# Substitutions in a minibinder against a Nitrosospira aspartyl protease

The target was an aspartyl protease from Nitrosospira, or possibly one domain of it.

Target sequence: MNRSFTITTENGLLTSLGTPCHVSHPFNPANGIPECERIEFNACWDTGATKSVITRRVVEALGLKPMKSIRGYLQGVDGGVEKSEAYVINLSLPSKITFHELIVISKSPGDVWWDVLIGMDIISAGKFSVKNVNSNTEWSFSVTPQKGSI

Starting binder sequence: MKTYLIELTFRYIYEHEDEALVFLQTAAKFVEVKNFKEAKKAAKALVKATKADPAFKKYELVSIEIFDEKERLLQGFLSEEQLN

In silico complex, binder last:
Amino acid sequence: MNRSFTITTENGLLTSLGTPCHVSHPFNPANGIPECERIEFNACWDTGATKSVITRRVVEALGLKPMKSIRGYLQGVDGGVEKSEAYVINLSLPSKITFHELIVISKSPGDVWWDVLIGMDIISAGKFSVKNVNSNTEWSFSVTPQKGSI
Amino acid sequence: MKTYLIELTFRYIYEHEDEALVFLQTAAKFVEVKNFKEAKKAAKALVKATKADPAFKKYELVSIEIFDEKERLLQGFLSEEQLN
Repeated sequence: MNRSFTITTENGLLTSLGTPCHVSHPFNPANGIPECERIEFNACWDTGATKSVITRRVVEALGLKPMKSIRGYLQGVDGGVEKSEAYVINLSLPSKITFHELIVISKSPGDVWWDVLIGMDIISAGKFSVKNVNSNTEWSFSVTPQKGSI
Repeated sequence: MKTYLIELTFRYIYEHEDEALVFLQTAAKFVEVKNFKEAKKAAKALVKATKADPAFKKYELVSIEIFDEKERLLQGFLSEEQLN
């Protein structure tokens, strides 16, 4: 019922929180689960990010097409020097936690080690904890499926 | 009159074949009101209207965010009761 993962280090504190993840084109499982490519990427978990972000590596690897989203598409055009485009993806996290039809923004140009930045849109949808004890980091994320409708 | 962006995030999570499937759905609206206090009243109204929308029937409210006209976050809330 409750779905979670916990990561514990044995060799020191973490300065960044990372997991593998898988990304695919969006689909609604009510229409059946298509046999589509799910590509593995590296995710960085960042409570300082309001929205989750993908890099050009993700966009190109999956051949994603941008959506017309006034928030994502215009976020950098009207008020800044950078442009952001919005995309819709399915994102699978450890322990079989999958976000379906998730709206993400693309990263501005620049070199980063991560392919996917997991922001507060995902983090606030579940329970997230980070603690440092005995010079090691333990952190977790969990979601609790809702009971049937009443 | 000032312009605010109100964004609501709703969540639906169900279990299917040993997997947790998480769906996030948003509703957003630009409003022109006198001040932030009035923007909070507009957000409360948007929550009520969105909860009545059949597309959101299974969903639970996760957050209410109010942004200024440049889409900078002014404040977030976890429920309509916190808008008072």

Every structure and binding outcome described here was computed, not measured.

Trial 1. The starting binder, serving as the first parent sequence, received E19Q in its second strand. E19 had rested against target K96 and hydrogen-bonded to target T98. Predicted binding was far weaker, and the variant could not be placed reliably on the target. The substitution removed a negative charge beside a lysine, but whether that caused the loss was unclear.

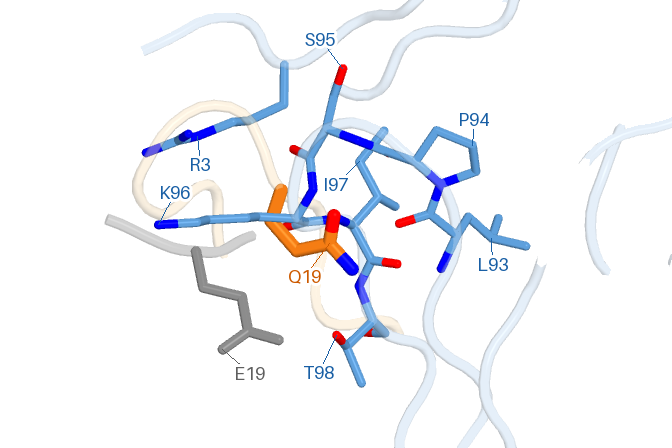
E19Q overlaid on the parent's pose near target K96 and T98, with the old side chain gray, the new one orange and target residues blue. These views use one predicted model apiece and draw its polar contacts as dashes; the text goes by what most predictions agree on, which may be fewer bonds.

Trial 2. V22M altered a second-strand valine that lay against target F99 and paired its backbone with target T98 and H100. The variant scored far below the parent sequence. Its binding position was uncertain, perhaps because a long methionine fitted poorly where the two backbones met.

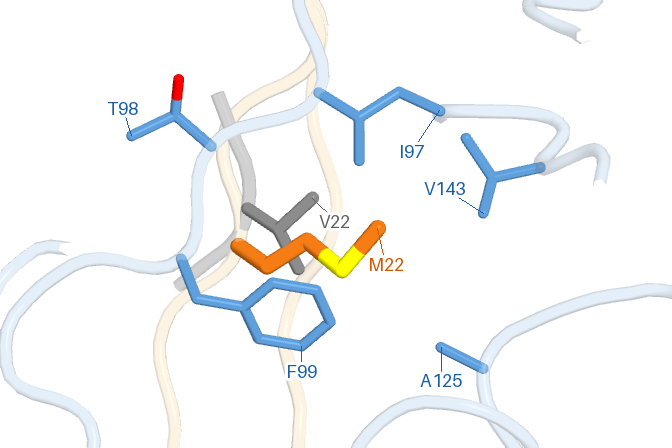
V22M beside target T98, F99, A125 and V143.

Trial 3. E19M put methionine in place of the glutamate that touched target K96 and T98. Predicted affinity was lower, and no dependable model of the complex emerged. The nonpolar side chain cost less than glutamine had, so resemblance to glutamate was a poor guide here.

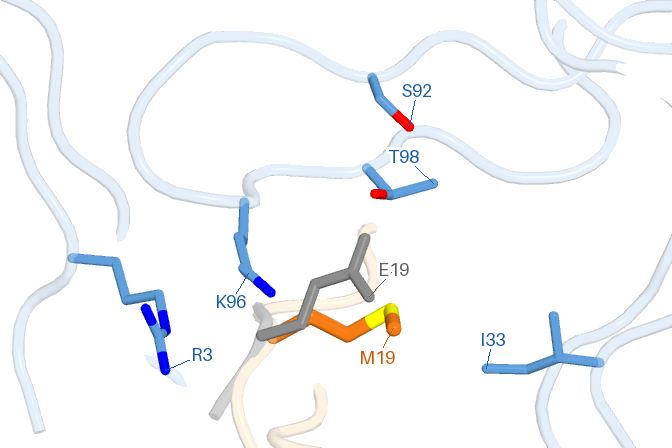
E19M near target S92, K96 and T98.

Trial 4. V22N introduced a small amide where valine had met target F99. This variant was predicted to bind far worse and had no well-defined placement. Since both methionine and asparagine fared badly, the site probably favored valine's compact, nonpolar, beta-branched shape, which also suits a strand.

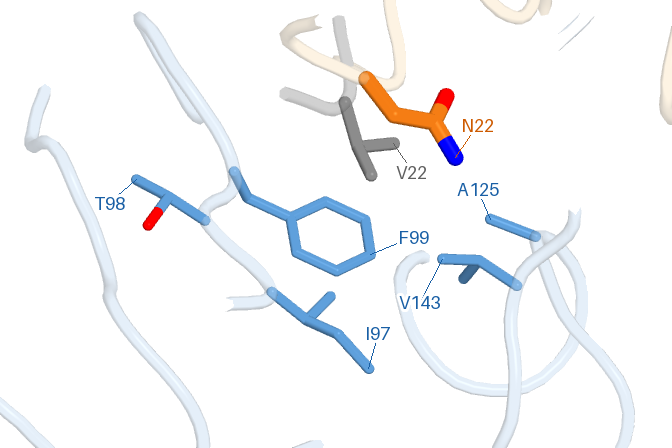
V22N overlaid on the parent's pose near target F99, A125 and V143.

Trial 5. E15Y replaced a first-strand glutamate that formed a salt bridge with target R3 and leaned on target P145. The substitution was predicted to be severely damaging, leaving the arrangement of the complex in doubt. Loss of the charge pair, the bulk of the ring, or both may have been responsible.

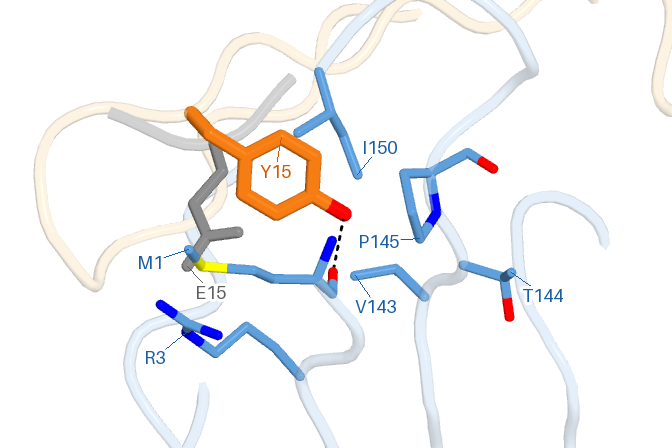
E15Y beside target R3 and P145.

Trial 6. E7D, E60Q and E71S were made together. Binder E7 had formed salt bridges with target K51 and R71, binder E60 had lain against target Q146, and binder E71 had grazed target R71. The combination scored below the parent sequence. D7 kept no consistent contact and Q60 only brushed target Q146, although S71 met target L74 and binder K58 gained a hydrogen bond to the backbone of target I150. The shorter aspartate may have been unable to reach its basic partners, but its effect was not isolated.

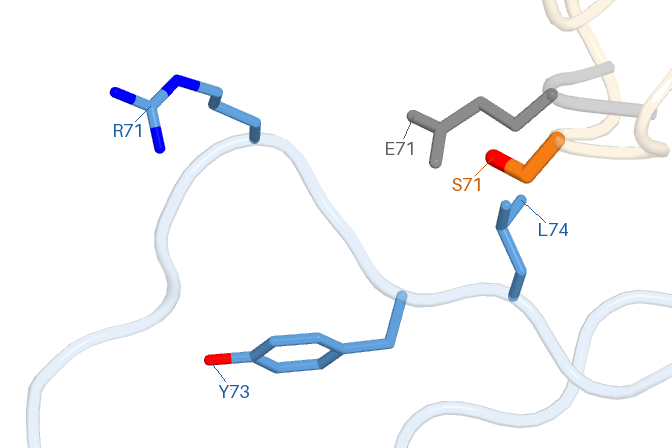
E71S near target R71, Y73 and L74.

Trial 7. I13L, V22Q and F23M changed two strands at once. I13 had lain along target V143, T144 and P145 and paired its backbone with target Q146; V22 had touched target F99, and F23 target P29 and H100. Predicted binding was much weaker, with no trustworthy bound structure. The earlier results at binder position 22 made V22Q a plausible cause, though the other substitutions could have contributed.

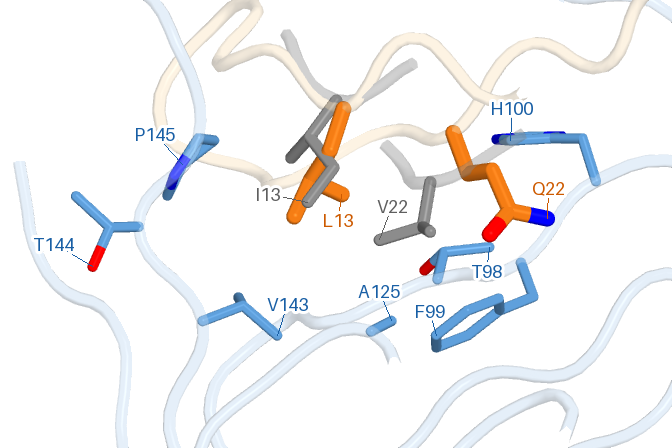
I13L and V22Q among target F99, H100, V143 and P145.

Trial 8. V62S exchanged a third-strand valine, which sat against target S124, for serine. The variant was predicted to bind better and became the parent sequence. S62 hydrogen-bonded to the backbone of target S124, and binder R11 moved its hydrogen bond there from target A125. Binder F23 and F67 also gained contacts with target N28 and T50, respectively. A small hydroxyl-bearing side chain may have suited the exposed backbone of this target helix and let the binder settle differently.

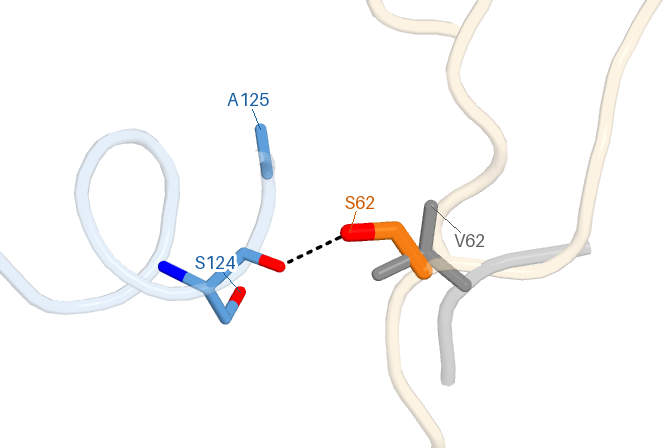
V62S beside target S124 and A125.

Trial 9. A20Y enlarged a second-strand alanine that touched target R3 and I97 and shared backbone hydrogen bonds with target K96 and T98. Predicted affinity was far lower. Y20 kept the strand pairing, contacted target M1, N2, R3, V143 and P145, and hydrogen-bonded to the M1 backbone. However, binder Y12, Y14 and E15 lost their respective contacts with target S149, I150 and P145. The ring probably made room for itself by displacing the target's C-terminal segment.

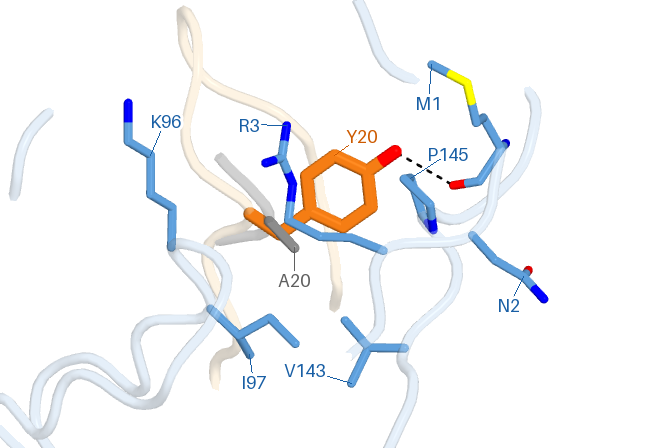
A20Y among target M1, R3, V143 and P145.

Trial 10. E19W placed a large aromatic side chain where glutamate had contacted target K96 and T98. It was predicted to be tolerated, with little change, and was not retained. W19 lacked the hydrogen bond but lay across target S92, K96 and T98, while binder L21 also met target T98. Broader packing may have compensated in a way that glutamine and methionine could not, although those were tried in a different parent sequence.

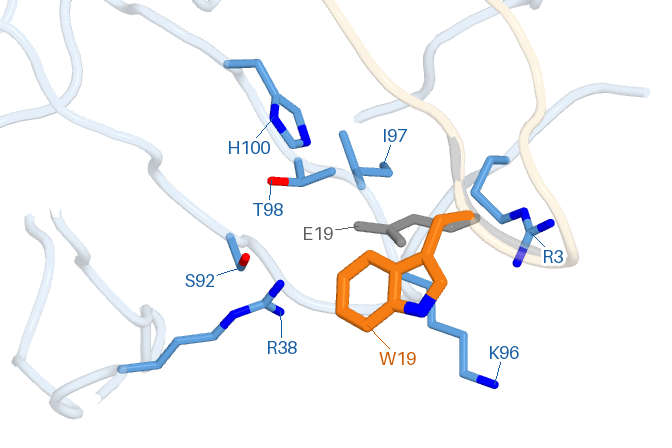
E19W near target S92, K96 and T98.

Trial 11. V22L added one carbon to the side chain facing target F99. The variant was predicted to bind far worse, and its position on the target was unresolved. Hydrophobicity alone therefore seemed insufficient: leucine, like methionine and asparagine, lacks the branch next to the backbone that gives valine its shape.

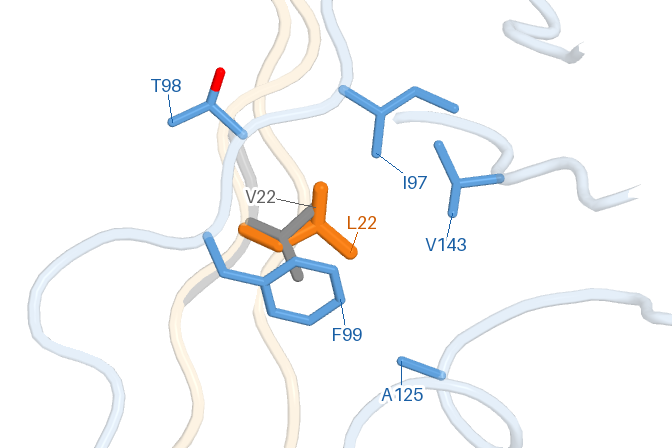
V22L beside target F99, A125 and V143.

Trial 12. Y12R replaced a first-strand tyrosine that touched target Q146 and hydrogen-bonded to the backbone of target S149. It scored about level with the parent sequence, which was kept. R12 instead rested on target I150 and bonded to its backbone, apparently trading one hold on the target's tail for a comparable one.

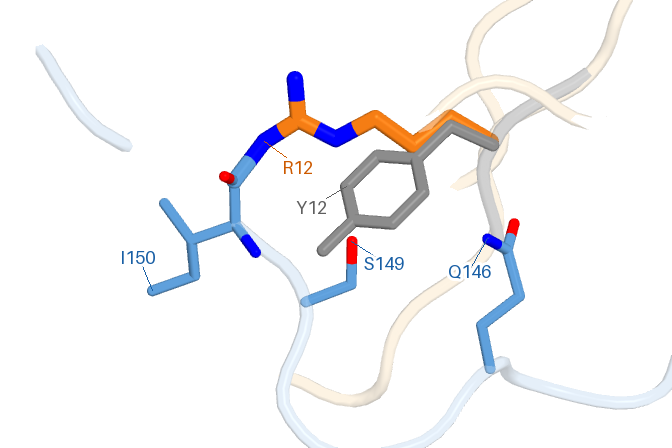
Y12R near target Q146, S149 and I150.

Trial 13. L73Q changed a loop leucine in glancing contact with target T50 and Q75. Predicted affinity was essentially unchanged, and the leucine stayed. Q73 made no lasting contact, while binder L5 and F77 reached target Y73 and M120, respectively. The leucine had probably contributed little to the interface.

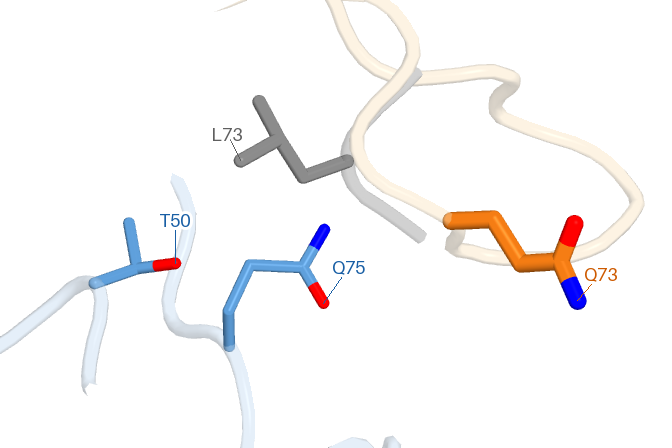
L73Q near target T50 and Q75.

Trial 14. K58N, S63L and E65N were combined. The backbone of binder loop residue K58 had hydrogen-bonded to target Q146; in the third strand, S63 had skimmed target S124, and E65 target T50 and K51. Predicted binding was stronger, and all three entered the parent sequence. N58 kept the backbone bond, N65 lightly touched target T50, and L63 nestled against target M120 and S124. The hydrogen bond from binder R11 returned to target A125, and binder S62 lost its bond to target S124. Leucine's nonpolar contact with the helix was a plausible source of the gain, but no variant separated the three substitutions.

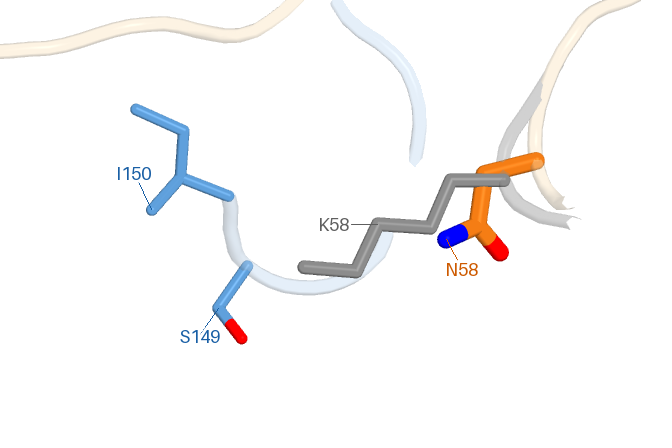
K58N near target S149 and I150.

Trial 15. D18F replaced a loop aspartate that formed salt bridges with target R3 and K96 and bonded to R3 through its own backbone. The variant was predicted to bind about as well as the parent sequence and was not carried forward. F18 preserved only the backbone bond. The salt bridges thus seemed dispensable, as can happen when water competes for exposed charges.

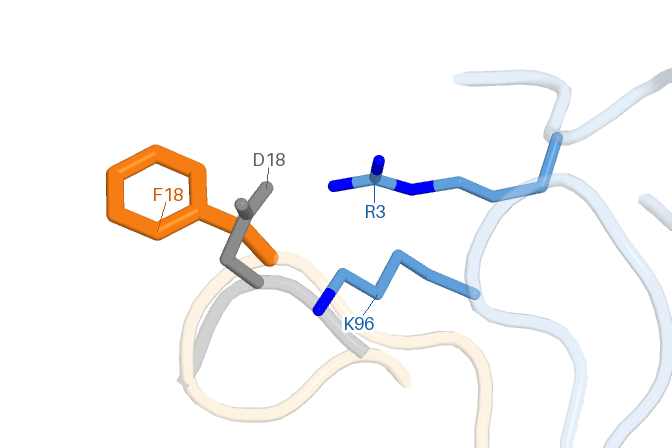
D18F beside target R3 and K96.

Trial 16. F30E put a charge in place of a second-strand phenylalanine that had no persistent target contact. The substitution was predicted to be neutral and was not kept. E30 found no steady partner either, which probably explained the result.

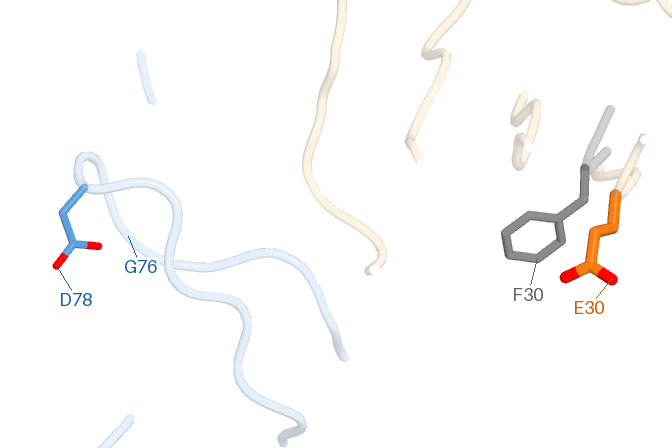
F30E with target G76 and D78.

Trial 17. E81D shortened an acidic loop residue that lay away from the target. Predicted binding stayed about the same, as did the parent sequence. D81 also remained clear of the interface, where a change that conserved charge presumably had little to disturb.

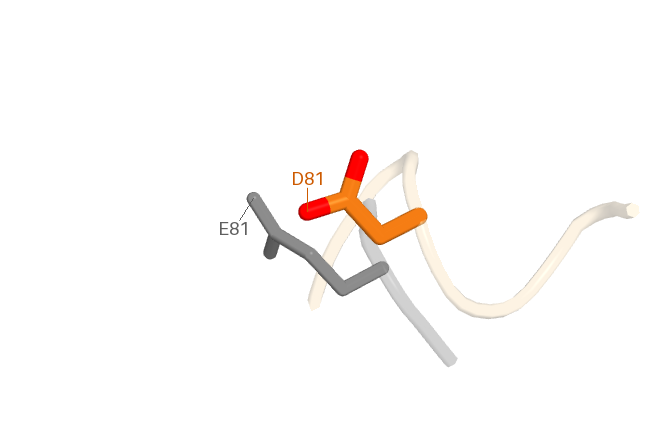
E81D, with no target residue close enough to be drawn.

Trial 18. L21A trimmed a second-strand leucine that rested on target P29 and H100. The substitution was predicted to be advantageous and was adopted. A21 only grazed target P29, T98 and H100, but binder H16 now met target P29 and binder E19 gained a hydrogen bond to target H100. Binder A20 lost contact with target I97. Removing bulk may have let neighboring side chains reach the surface that leucine had covered.

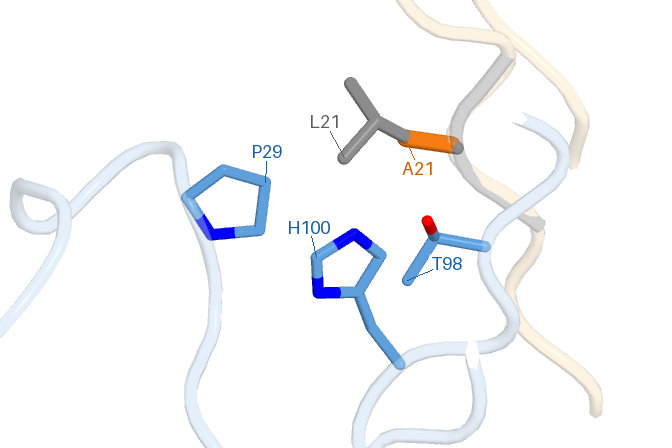
L21A beside target P29, T98 and H100.

The best design overall carried L21A, K58N, V62S, S63L and E65N. It was predicted to bind far better than the starting binder, through a confidently modelled interface.

Final binder sequence: MKTYLIELTFRYIYEHEDEAAVFLQTAAKFVEVKNFKEAKKAAKALVKATKADPAFKNYELSLINIFDEKERLLQGFLSEEQLN

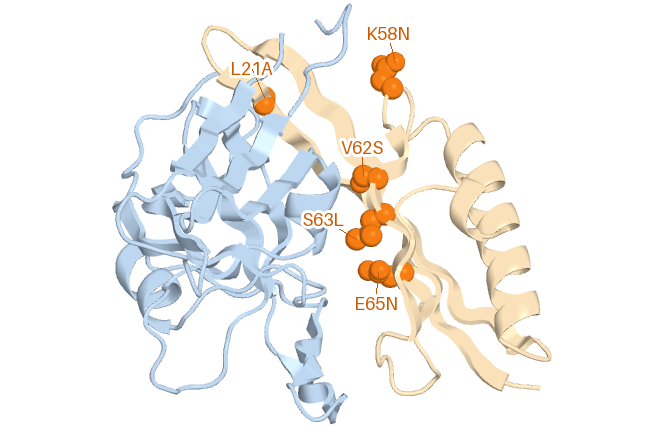
The whole final complex, with the target pale blue, the binder pale orange and side chains that differ from the start as orange spheres.

The predictions favored a binder that paired its backbone with the target's: A20 and V22 with target K96, T98 and H100, and I13 with target Q146. Along the binder's second strand they preferred compact side chains, with alanine at 20 and 21 and valine at 22 against target F99. They also favored glutamate at binder position 15, opposite target R3, and less certainly at 7, opposite target K51. Binder position 19 accepted glutamate or tryptophan. Facing the target helix around M120 and S124, the preference was for a small polar residue at binder position 62 and possibly leucine at 63, which was tested only alongside asparagines at 58 and 65.

The changes to avoid, by these predictions, were longer or polar replacements for binder V22, tyrosine at 15 or 20, and glutamine or methionine at 19. Binder positions 12, 18, 30, 73 and 81 each tolerated the one substitution tried. Added contacts did not reliably raise predicted affinity; what seemed to matter was whether a side chain fitted while leaving room for its neighbors.